# Designing a minibinder against a DUF3617 family protein

A glutamine lies at the heart of our site, on a stretch of β-strands in a DUF3617 family protein from Pseudomonadota. Our starting design, a 77-residue minibinder, meets it with three residues of a single loop. All the structures and binding effects we discuss are inferred by computation, not observed in an experiment.

Target sequence: MQVRNVVRAMIAGLAATGGLAAAAPAGAPTLAALARIEPGEWQFKALDSDAPPRSICIADARPLIQFGHGNAQCQHKVLVDDANVARVTYVCPGTGHGQTSVKVATQRNFNLETQGILSGAPFDEQYEARRVGDCAAGVARLK

Starting binder: MKLSKKYKEELEKLVKELEKEYGVKITVNFYDLKMGPLVYLKSEKGEESLVVYLKEDGSIIIENPEEVIKEFVKKLV

Computed backbone of the complex, before any changes:
Amino acid sequence: MQVRNVVRAMIAGLAATGGLAAAAPAGAPTLAALARIEPGEWQFKALDSDAPPRSICIADARPLIQFGHGNAQCQHKVLVDDANVARVTYVCPGTGHGQTSVKVATQRNFNLETQGILSGAPFDEQYEARRVGDCAAGVARLK
Amino acid sequence: MKLSKKYKEELEKLVKELEKEYGVKITVNFYDLKMGPLVYLKSEKGEESLVVYLKEDGSIIIENPEEVIKEFVKKLV
């Protein structure tokens, strides 16, 4: 029991601070592939699940790199920045860390893969996302 | 892609040696995930992950796993 009370998790391994990007969420790196993602309403279909697609409104695609960690303050390291692929590792002190790959097929279709540790537990998620139009009222925003 | 049993054993051996050298206790967890394996190091004083990155050709991008683990252990003391 004593061990859990002492741990202030510093996750610094291969996921050191992101290259040129600032540590704040608003300072997430600008990546060529993410810039191709057209703003609007996107349906995310989890690839290993029977769950129906869920809608997410994207105005700024940069939060995709830490998908599932919300507005947590994270440090990023860019592994791949090209026209079709963005790959990033990130560390969010106190909540987790991970790696995300966004592969953009067209301005209206991308695949997102993400894995890591969130609150001490592993996660491993894959999505296909397709743009369906302008954002309808009430659709949750990508954060 | 998975870490081989031999490689997992080599990493565990390295961790065990560092535990003795620095007087710390480290739990090692291996997760075989779709973007590549994840090695999660946990101690009473901190946590660290060794993330294996896969290139599109299937090759692995862990440049210095021994150095990463050693640096983690040094920060615990």
């Amino acid at each position: 029991m004593q061990v859990r009370n002492v741990v202030r998790a510093m996750i610094a391994g291969l996921a050191a601070t992101g290259g040129l990007a600032a540590a704040a969420p608003a300072g997430a790196p600008t990546l060529a592939a993410l810039a191709r993602i057209e703003p609007g309403e996107w349906q995310f279909k989890a690839l290993d699940s029977d769950a129906p697609p869920r809608s997410i409104c994207i105005a700024d695609a940069r939060p995709l790199i830490q998908f599932g960690h919300g507005n947590a303050q994270c440090q990023h390291k860019v592994l791949v920045d090209d026209a079709n692929v963005a790959r990033v590792t990130y560390v969010c002190p106190g909540t987790g860390h991970g790696q995300t790959s966004v592969k953009v097929a067209t301005q209206r279709n991308f695949n997102l893969e993400t894995q890591g540790i969130l609150s001490g537990a592993p996660f491993d998620e894959q999505y296909e996302a397709r743009r369906v139009g302008d954002c309808a009222a009430g659709v949750a925003r990508l954060k | 892609m998975k870490l081989s049993k031999k490689y997992k054993e080599e990493l565990e051996k390295l961790v065990k040696e560092l535990e003795k050298e620095y007087g710390v206790k480290i739990t090692v967890n291996f997760y075989d995930l779709k973007m590549g394996p994840l090695v999660y190091l946990k101690s009473e004083k901190g946590e660290e992950s060794l993330v294996v990155y896969l290139k599109e050709d299937g090759s692995i991008i862990i440049e210095n796993p021994e150095e990463v683990i050693k640096e983690f252990v040094k920060k615990l003391v």

That glutamine is the target's Gln115. Binder Leu33 and Met35 rest against it, and Met35 and Gly36 make backbone hydrogen bonds to it. In the same loop, Lys34 forms a salt bridge with target Asp48, while the binder's strands present Tyr31, Leu38, Tyr40, Ser49 and Tyr53 to the surrounding surface. Every mutation is made in the binder and judged against the best design so far, which we call the current lead.

## Met35Tyr

Met35 nestles among target Gln99, Thr100, Ser101, Glu113, Thr114 and Gln115. What is your estimate: does tyrosine here improve, impair or maintain binding?

Prediction: It likely impairs binding severely. The binder can no longer be placed reliably on the target. A rigid ring may be unable to follow the surface as flexible methionine does.

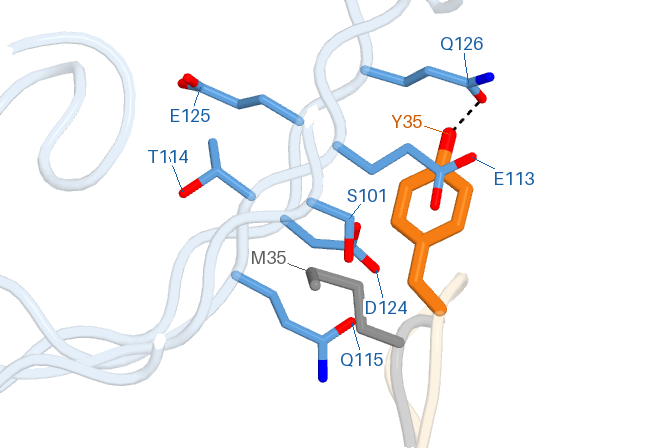
Met35Tyr near target Glu113, Thr114 and Gln115, with the old side chain gray, the new one orange and target residues blue. The close-ups each come from a single predicted structure, whose polar contacts are dashed; the text follows the consensus of the predictions, so the two can differ.

## Leu33Arg and Met35Leu

Leu33 lies against target Gln115 and Asp124, close to where Met35 sits. If Leu33Arg and Met35Leu were the only differences from the current lead, would binding stay the same?

Prediction: No, it would fall sharply. No dependable complex emerges. Leucine keeps position 35 hydrophobic but adds a branch, and arginine brings length and charge to position 33. Either could upset the loop.

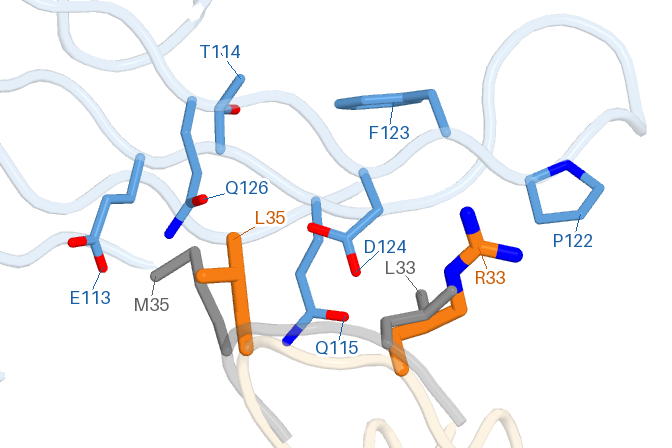
Leu33Arg and Met35Leu beside target Glu113, Gln115 and Asp124.

## Tyr53Pro and Glu56Ser

Tyr53, on the binder's third strand, touches target Leu79, Thr89 and Gln99. Glu56, in a loop, has no lasting target partner. Which label fits this pair: beneficial, detrimental or neutral?

Prediction: Strongly detrimental. The binder's placement becomes uncertain. Proline is the natural suspect, since it removes the ring and tends to disrupt strands, although its effect is not isolated.

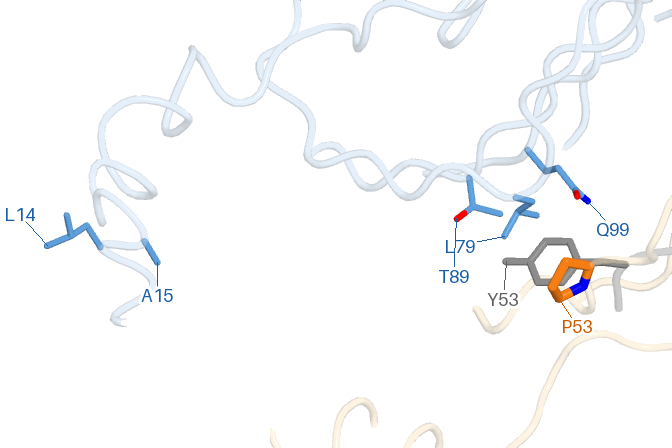
Tyr53Pro with target Leu79, Thr89 and Gln99.

## Leu33Gln and Tyr40His

Leu33 contacts target Gln115 and Asp124, while Tyr40, on the binder's second strand, covers target Ile117. Would glutamine and histidine in their places help or hurt?

Prediction: They would hurt badly. There is no convincing bound arrangement to inspect. Both replacements are more polar, so lost hydrophobic contact is a plausible cause.

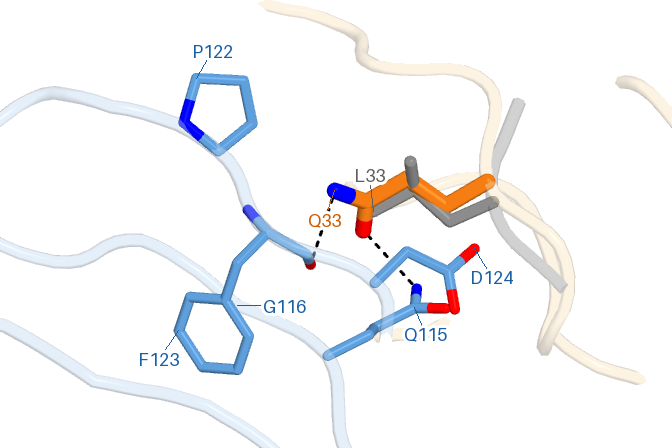
Leu33Gln near target Gln115 and Asp124.

## Tyr31Arg and Glu48Ala

Tyr31, on the binder's first strand, leans on target Pro122, and its loop residue Glu48 only grazes target Met10. Do you expect arginine and alanine to improve, impair or maintain binding?

Prediction: They likely impair it. The modelled complex is too uncertain to read. Aromatic rings generally pair well with proline, and arginine may be a poor stand-in.

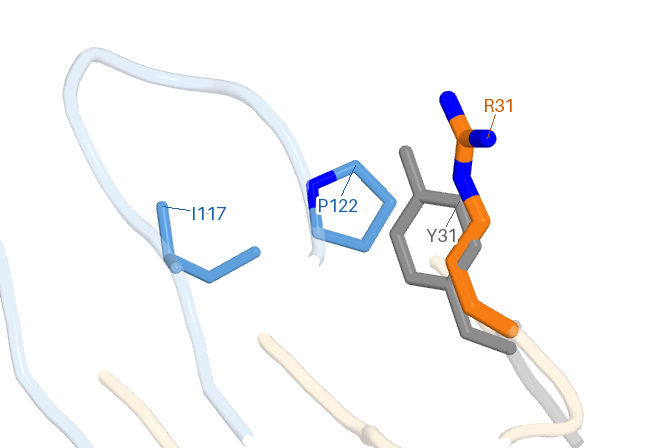
Tyr31Arg laid onto the earlier design's pose, with target Ile117 and Pro122.

## Leu33Trp and Leu50Met

Here a large aromatic replaces Leu33 next to target Gln115 and Asp124, and methionine replaces Leu50, a third-strand residue with no regular target contact. With only these differences, would binding hold steady?

Prediction: No, it would drop steeply. The binder finds no clear seat. Tryptophan may be too bulky for this spot, though Leu50Met could also disturb the binder's own packing.

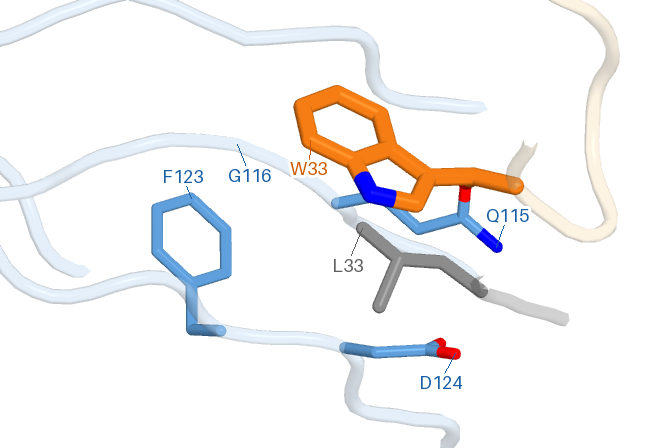
Leu33Trp beside target Gln115, Phe123 and Asp124.

## Tyr40Trp and Glu48Phe

The binder's Tyr40 rests on target Ile117, and its Glu48 just brushes target Met10. How would you label tryptophan and phenylalanine here: beneficial, detrimental or neutral?

Prediction: Detrimental. We get no trustworthy view of the new contacts. Extra aromatic surface presumably helps only where the target has a shape to receive it.

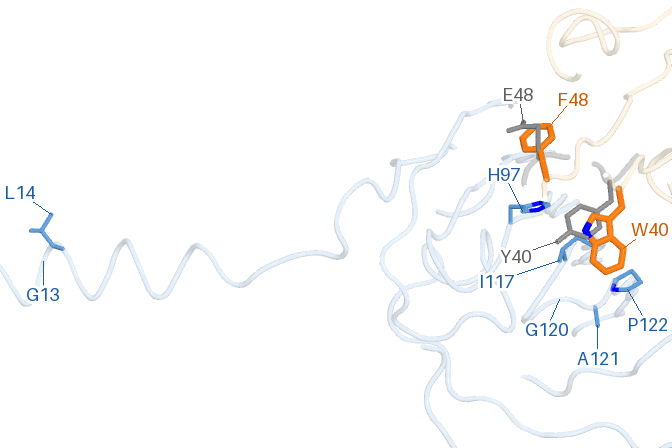
Tyr40Trp and Glu48Phe with target His97, Ile117 and Gly120.

## Tyr31Asp and Met35Gln

Aspartate replaces the ring lying on target Pro122, and glutamine replaces the methionine beside target Glu113, Thr114 and Gln115. Would that help or hurt the interaction?

Prediction: It would hurt greatly. The docking is left unresolved. Glutamine is about as long as methionine, so nonpolar character may matter at position 35, but losing the Tyr31 ring could also be responsible.

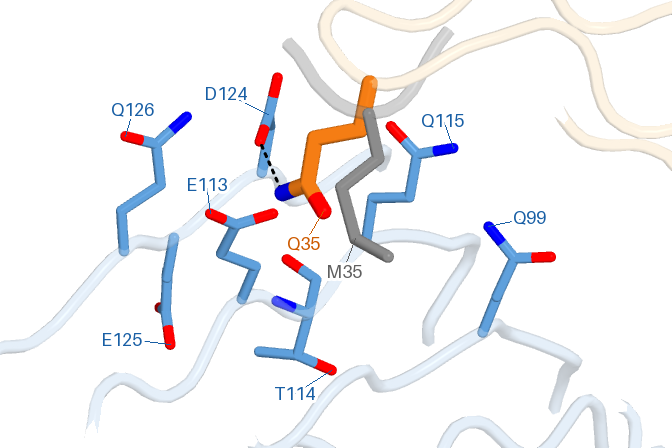
Met35Gln among target Gln99, Glu113, Thr114 and Gln115.

## Lys45His and Glu48Met

Both are binder loop residues: Lys45 has no consistent target contact, and Glu48 scarcely reaches target Met10. Do these mutations improve, impair or maintain binding?

Prediction: They likely maintain it, and the starting design remains the current lead. The binder shifts, with Met48 skimming target His97 and binder Glu47 hydrogen-bonding to it. Meanwhile, Ser49 loses its packing against that histidine and Tyr53 leaves target Leu79, so gains and losses may cancel.

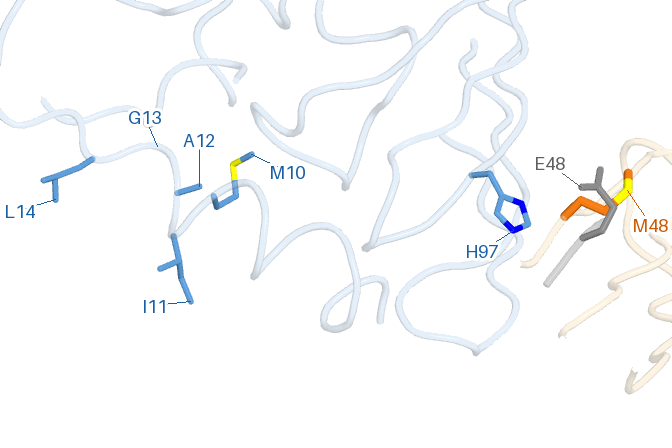
Glu48Met near target Met10 and His97.

## Ile62Asp

Ile62 sits in a binder loop and makes no sustained contact with the target. If an aspartate here were the only difference, would binding remain the same?

Prediction: No, it would increase greatly, and this design becomes the current lead. Asp62 has no steady partner either, but the binder settles differently. Its Tyr31 gains target Ile117, and its Val51 meets target His97 and Ile117, while Ser49 and Tyr53 give up packing against target His97 and Leu79, respectively. The benefit seems indirect, perhaps coming from better coverage of hydrophobic Ile117.

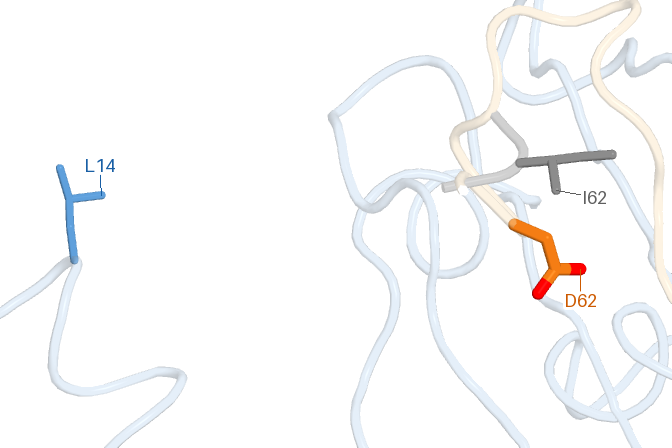
Ile62Asp with target Leu14.

## Lys6Glu and Tyr53Phe

Tyr53 now lies over target Thr89, Gly98 and Gln99, hydrogen-bonding to the backbone of the last two. Lys6, in the binder's first helix, has no regular target contact. Is this pair beneficial, detrimental or neutral?

Prediction: Detrimental. Phe53 keeps those neighbours but loses the hydrogen bonds, and the binder shifts, bringing Leu38 onto target Gly116. Losing the bonds with little in return may explain it, though the charge reversal at position 6 could contribute from outside the interface.

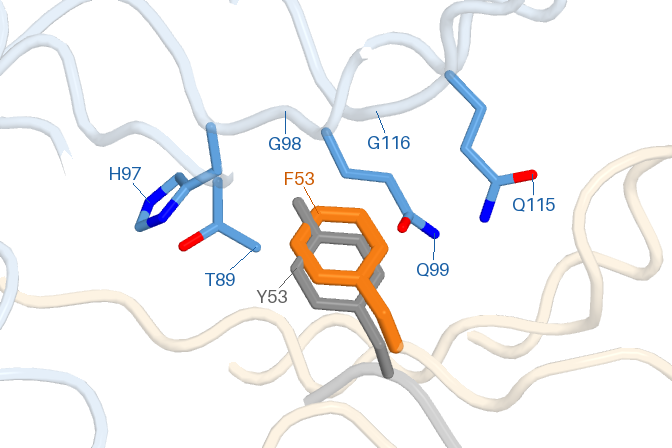
Tyr53Phe over target Thr89, Gly98 and Gln99.

## Val51Ala and Tyr53Phe

Val51 spans target His97 and Ile117, and Tyr53 bonds to the backbone of target Gly98 and Gln99. Would trimming both side chains help or hurt?

Prediction: It would hurt. Ala51 reaches only His97. Phe53 loses the hydrogen bonds and target Thr89, while picking up target Gln115 and Gly116; binder Leu38 also gains Gly116. The new contacts apparently fall short of replacing the old.

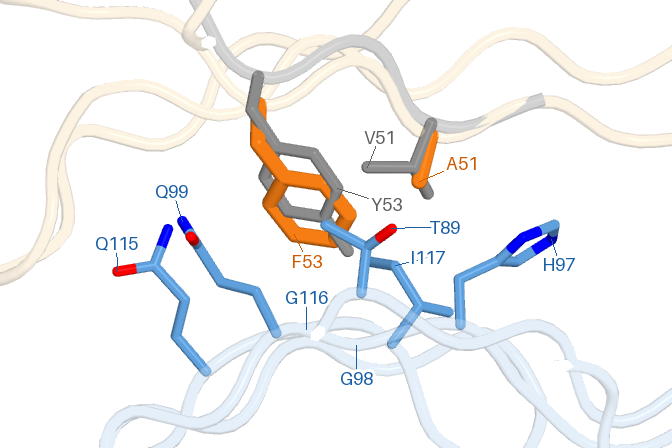
Val51Ala and Tyr53Phe with target His97, Gly98, Gln99 and Ile117.

## Leu54Phe and Ile60Pro

Leu54, on the binder's third strand, has no stable target contact, whereas its loop residue Ile60 touches target Leu79. What do you estimate for this pair: improved, impaired or maintained binding?

Prediction: Likely improved, and both mutations join Asp62 in the current lead. Neither new residue holds on to the target, although binder Leu38 gains target Gly116. The contacts explain little here. Phenylalanine might fill out the binder's interior, or proline might stiffen the loop.

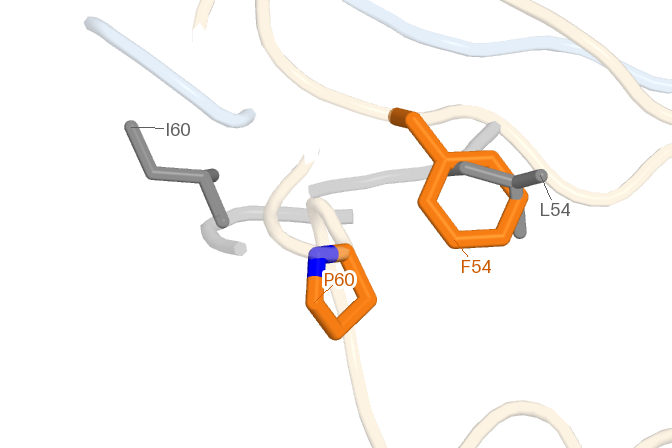
Leu54Phe and Ile60Pro, with the old binder laid onto the new pose.

## Leu33Tyr and Tyr40Ala

Leu33 still meets target Gln115 and Asp124, and Tyr40 now covers target Ile117 and Gly120. If we add a ring at one position and remove it at the other, would binding stay the same?

Prediction: No, it would decrease markedly. No reliable binding geometry remains. Crowding at position 33 and uncovering target Ile117 are both plausible causes.

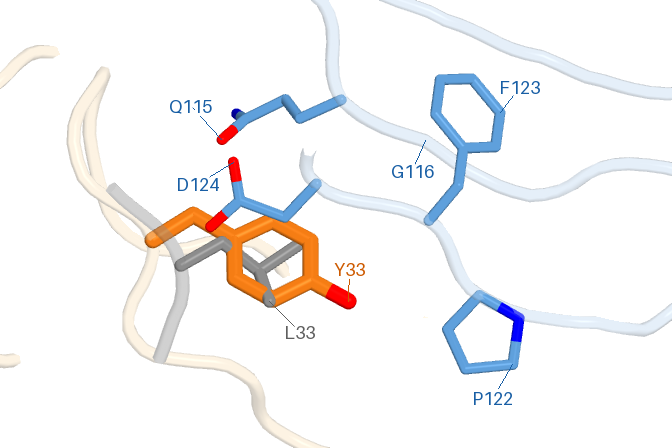
Leu33Tyr near target Gln115, Pro122 and Asp124.

## Tyr31Val and Tyr53Ser

Tyr31 rests on target Ile117 and Pro122, and Tyr53 on target Thr89, Gly98 and Gln99. Which label suits shrinking both: beneficial, detrimental or neutral?

Prediction: Detrimental. Val31 keeps only Pro122, Ser53 hardly reaches Gln99, and Met35 loses target Ser101. New polar contacts appear, including a salt bridge from binder Glu56 to target Arg87, but they seem unable to make up for two rings.

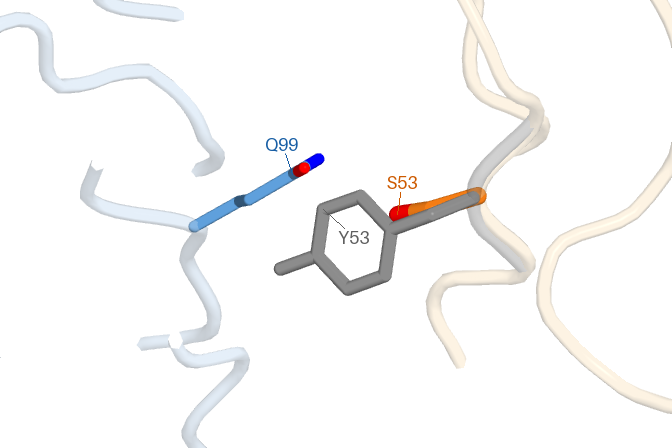
Tyr53Ser beside target Gln99, with the old binder laid onto the new pose.

## Leu33Arg and Ser49Asn

Leu33 touches target Gln115 and the acidic Asp124, while Ser49 hydrogen-bonds to target His97. Would arginine and asparagine help or hurt?

Prediction: They would hurt a great deal. Arg33 keeps both neighbours but forms no salt bridge, and Asn49 keeps the hydrogen bond and adds packing. Elsewhere, Lys34 stops resting on target Asp124, Met35 loses its backbone bond to target Gln115, and Leu38 leaves target Ile117. Arginine may unsettle the loop, though asparagine could share the blame.

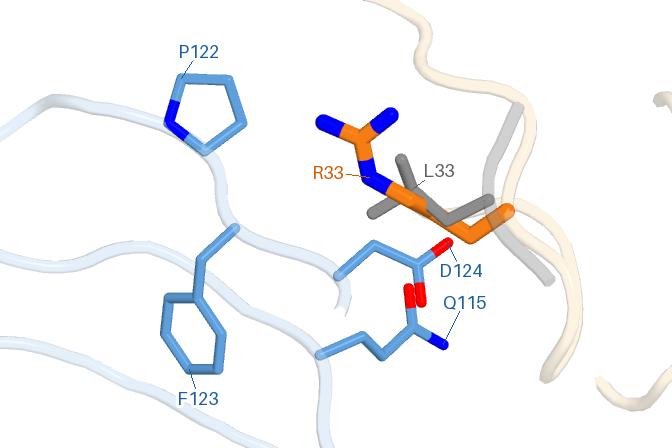
Leu33Arg with target Gln115 and Asp124.

## Val51Ala

Val51, on the binder's third strand, still bridges target His97 and Ile117. Does alanine alone improve, impair or maintain binding?

Prediction: It likely impairs binding substantially. Ala51 loses Ile117, Tyr40 slips off target Gly120, and binder Glu56 comes close to the similarly charged target Glu113. Valine's branch probably helps seat the strand. The earlier design containing Ala51 suffers less, but it has a second mutation and is judged against a different lead.

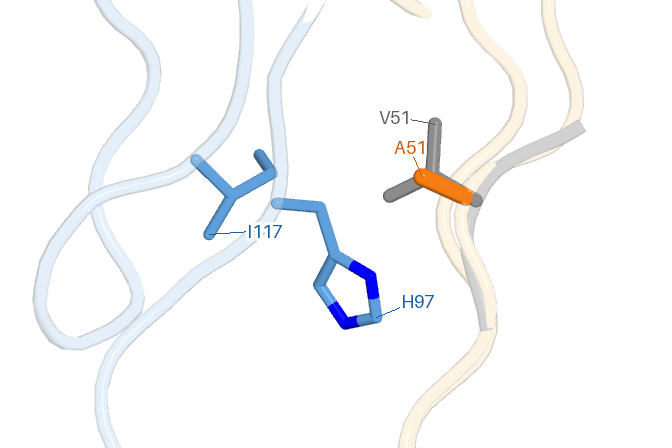
Val51Ala beside target His97 and Ile117.

## Tyr53Trp and Ile61Gln

Tyr53 contacts target Thr89, Gly98 and Gln99, with a hydrogen bond to the Gly98 backbone. Ile61, in a binder loop, leans on target Leu79. With only these two mutations, would binding be unchanged?

Prediction: No, it would increase, and both enter the current lead. Trp53 loses the hydrogen bond but keeps those neighbours and adds target His97, Gln115 and Gly116. Gln61 hydrogen-bonds to target Gln99, and Lys34 gains a backbone bond to Gln115. The broader ring may repay the lost hydroxyl in a way phenylalanine cannot, though we cannot separate its share from glutamine's.

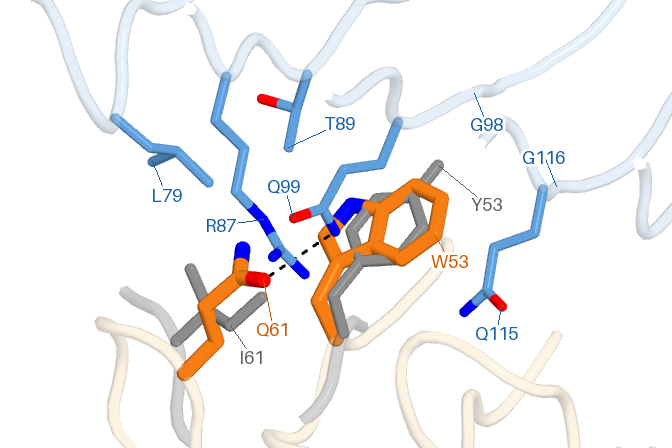
Tyr53Trp and Ile61Gln with target Leu79, Thr89, Gln99 and Gln115.

## Asp62Glu and Glu63Gln

In the current lead, loop residues Asp62 and Glu63 both form salt bridges with target Lys77. Is lengthening one and neutralizing the other beneficial, detrimental or neutral?

Prediction: Neutral, so neither is kept. Glu62 retains its bridge and also lies against Lys77, which may offset Gln63 letting go.

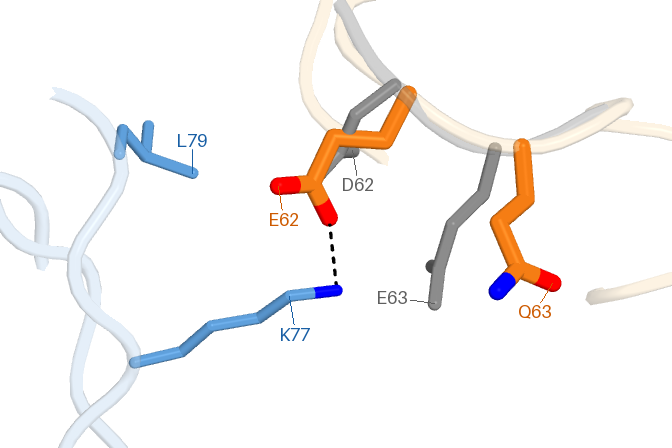
Asp62Glu and Glu63Gln near target Lys77 and Leu79.

## What does this target want from a binder?

The best design carries Tyr53Trp, Leu54Phe, Ile60Pro, Ile61Gln and Ile62Asp. It is predicted to bind far better than the start, and its interface is modelled with confidence.

Final binder: MKLSKKYKEELEKLVKELEKEYGVKITVNFYDLKMGPLVYLKSEKGEESLVVWFKEDGSPQDENPEEVIKEFVKKLV

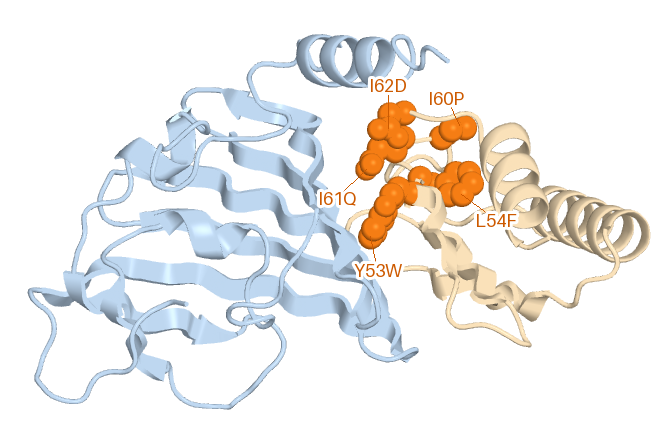
The whole final complex, with the target pale blue, the binder pale orange and side chains that differ from the start as orange spheres.

The predictions favor keeping the binder's Leu33, Lys34, Met35 and Gly36 loop around target Gln115 and Asp124. It supplies backbone hydrogen bonds, a positive charge for target Asp48, and moderately sized nonpolar side chains. Every design that alters Leu33 or Met35 fares far worse, although only Met35Tyr is tested alone.

They also favor hydrophobic cover for target Ile117 and Pro122 from binder Tyr31, Leu38 and Tyr40, with Ser49 and the branched Val51 at target His97. Position 53 appears to need a broad aromatic over target Gly98 and Gln99, and does best as tryptophan accompanied by the hydrogen-bonding Gln61. An acidic residue suits position 62, near target Lys77, and Phe54 with Pro60 seems to help indirectly.

What should we avoid? The predictions argue against added bulk or polarity at binder positions 33 and 35, replacing the tyrosines at 31 and 40, shrinking Val51, and putting proline, serine or phenylalanine at 53. Most of these cautions rest on paired mutations, so the clearest are those against tyrosine at 35 and alanine at 51.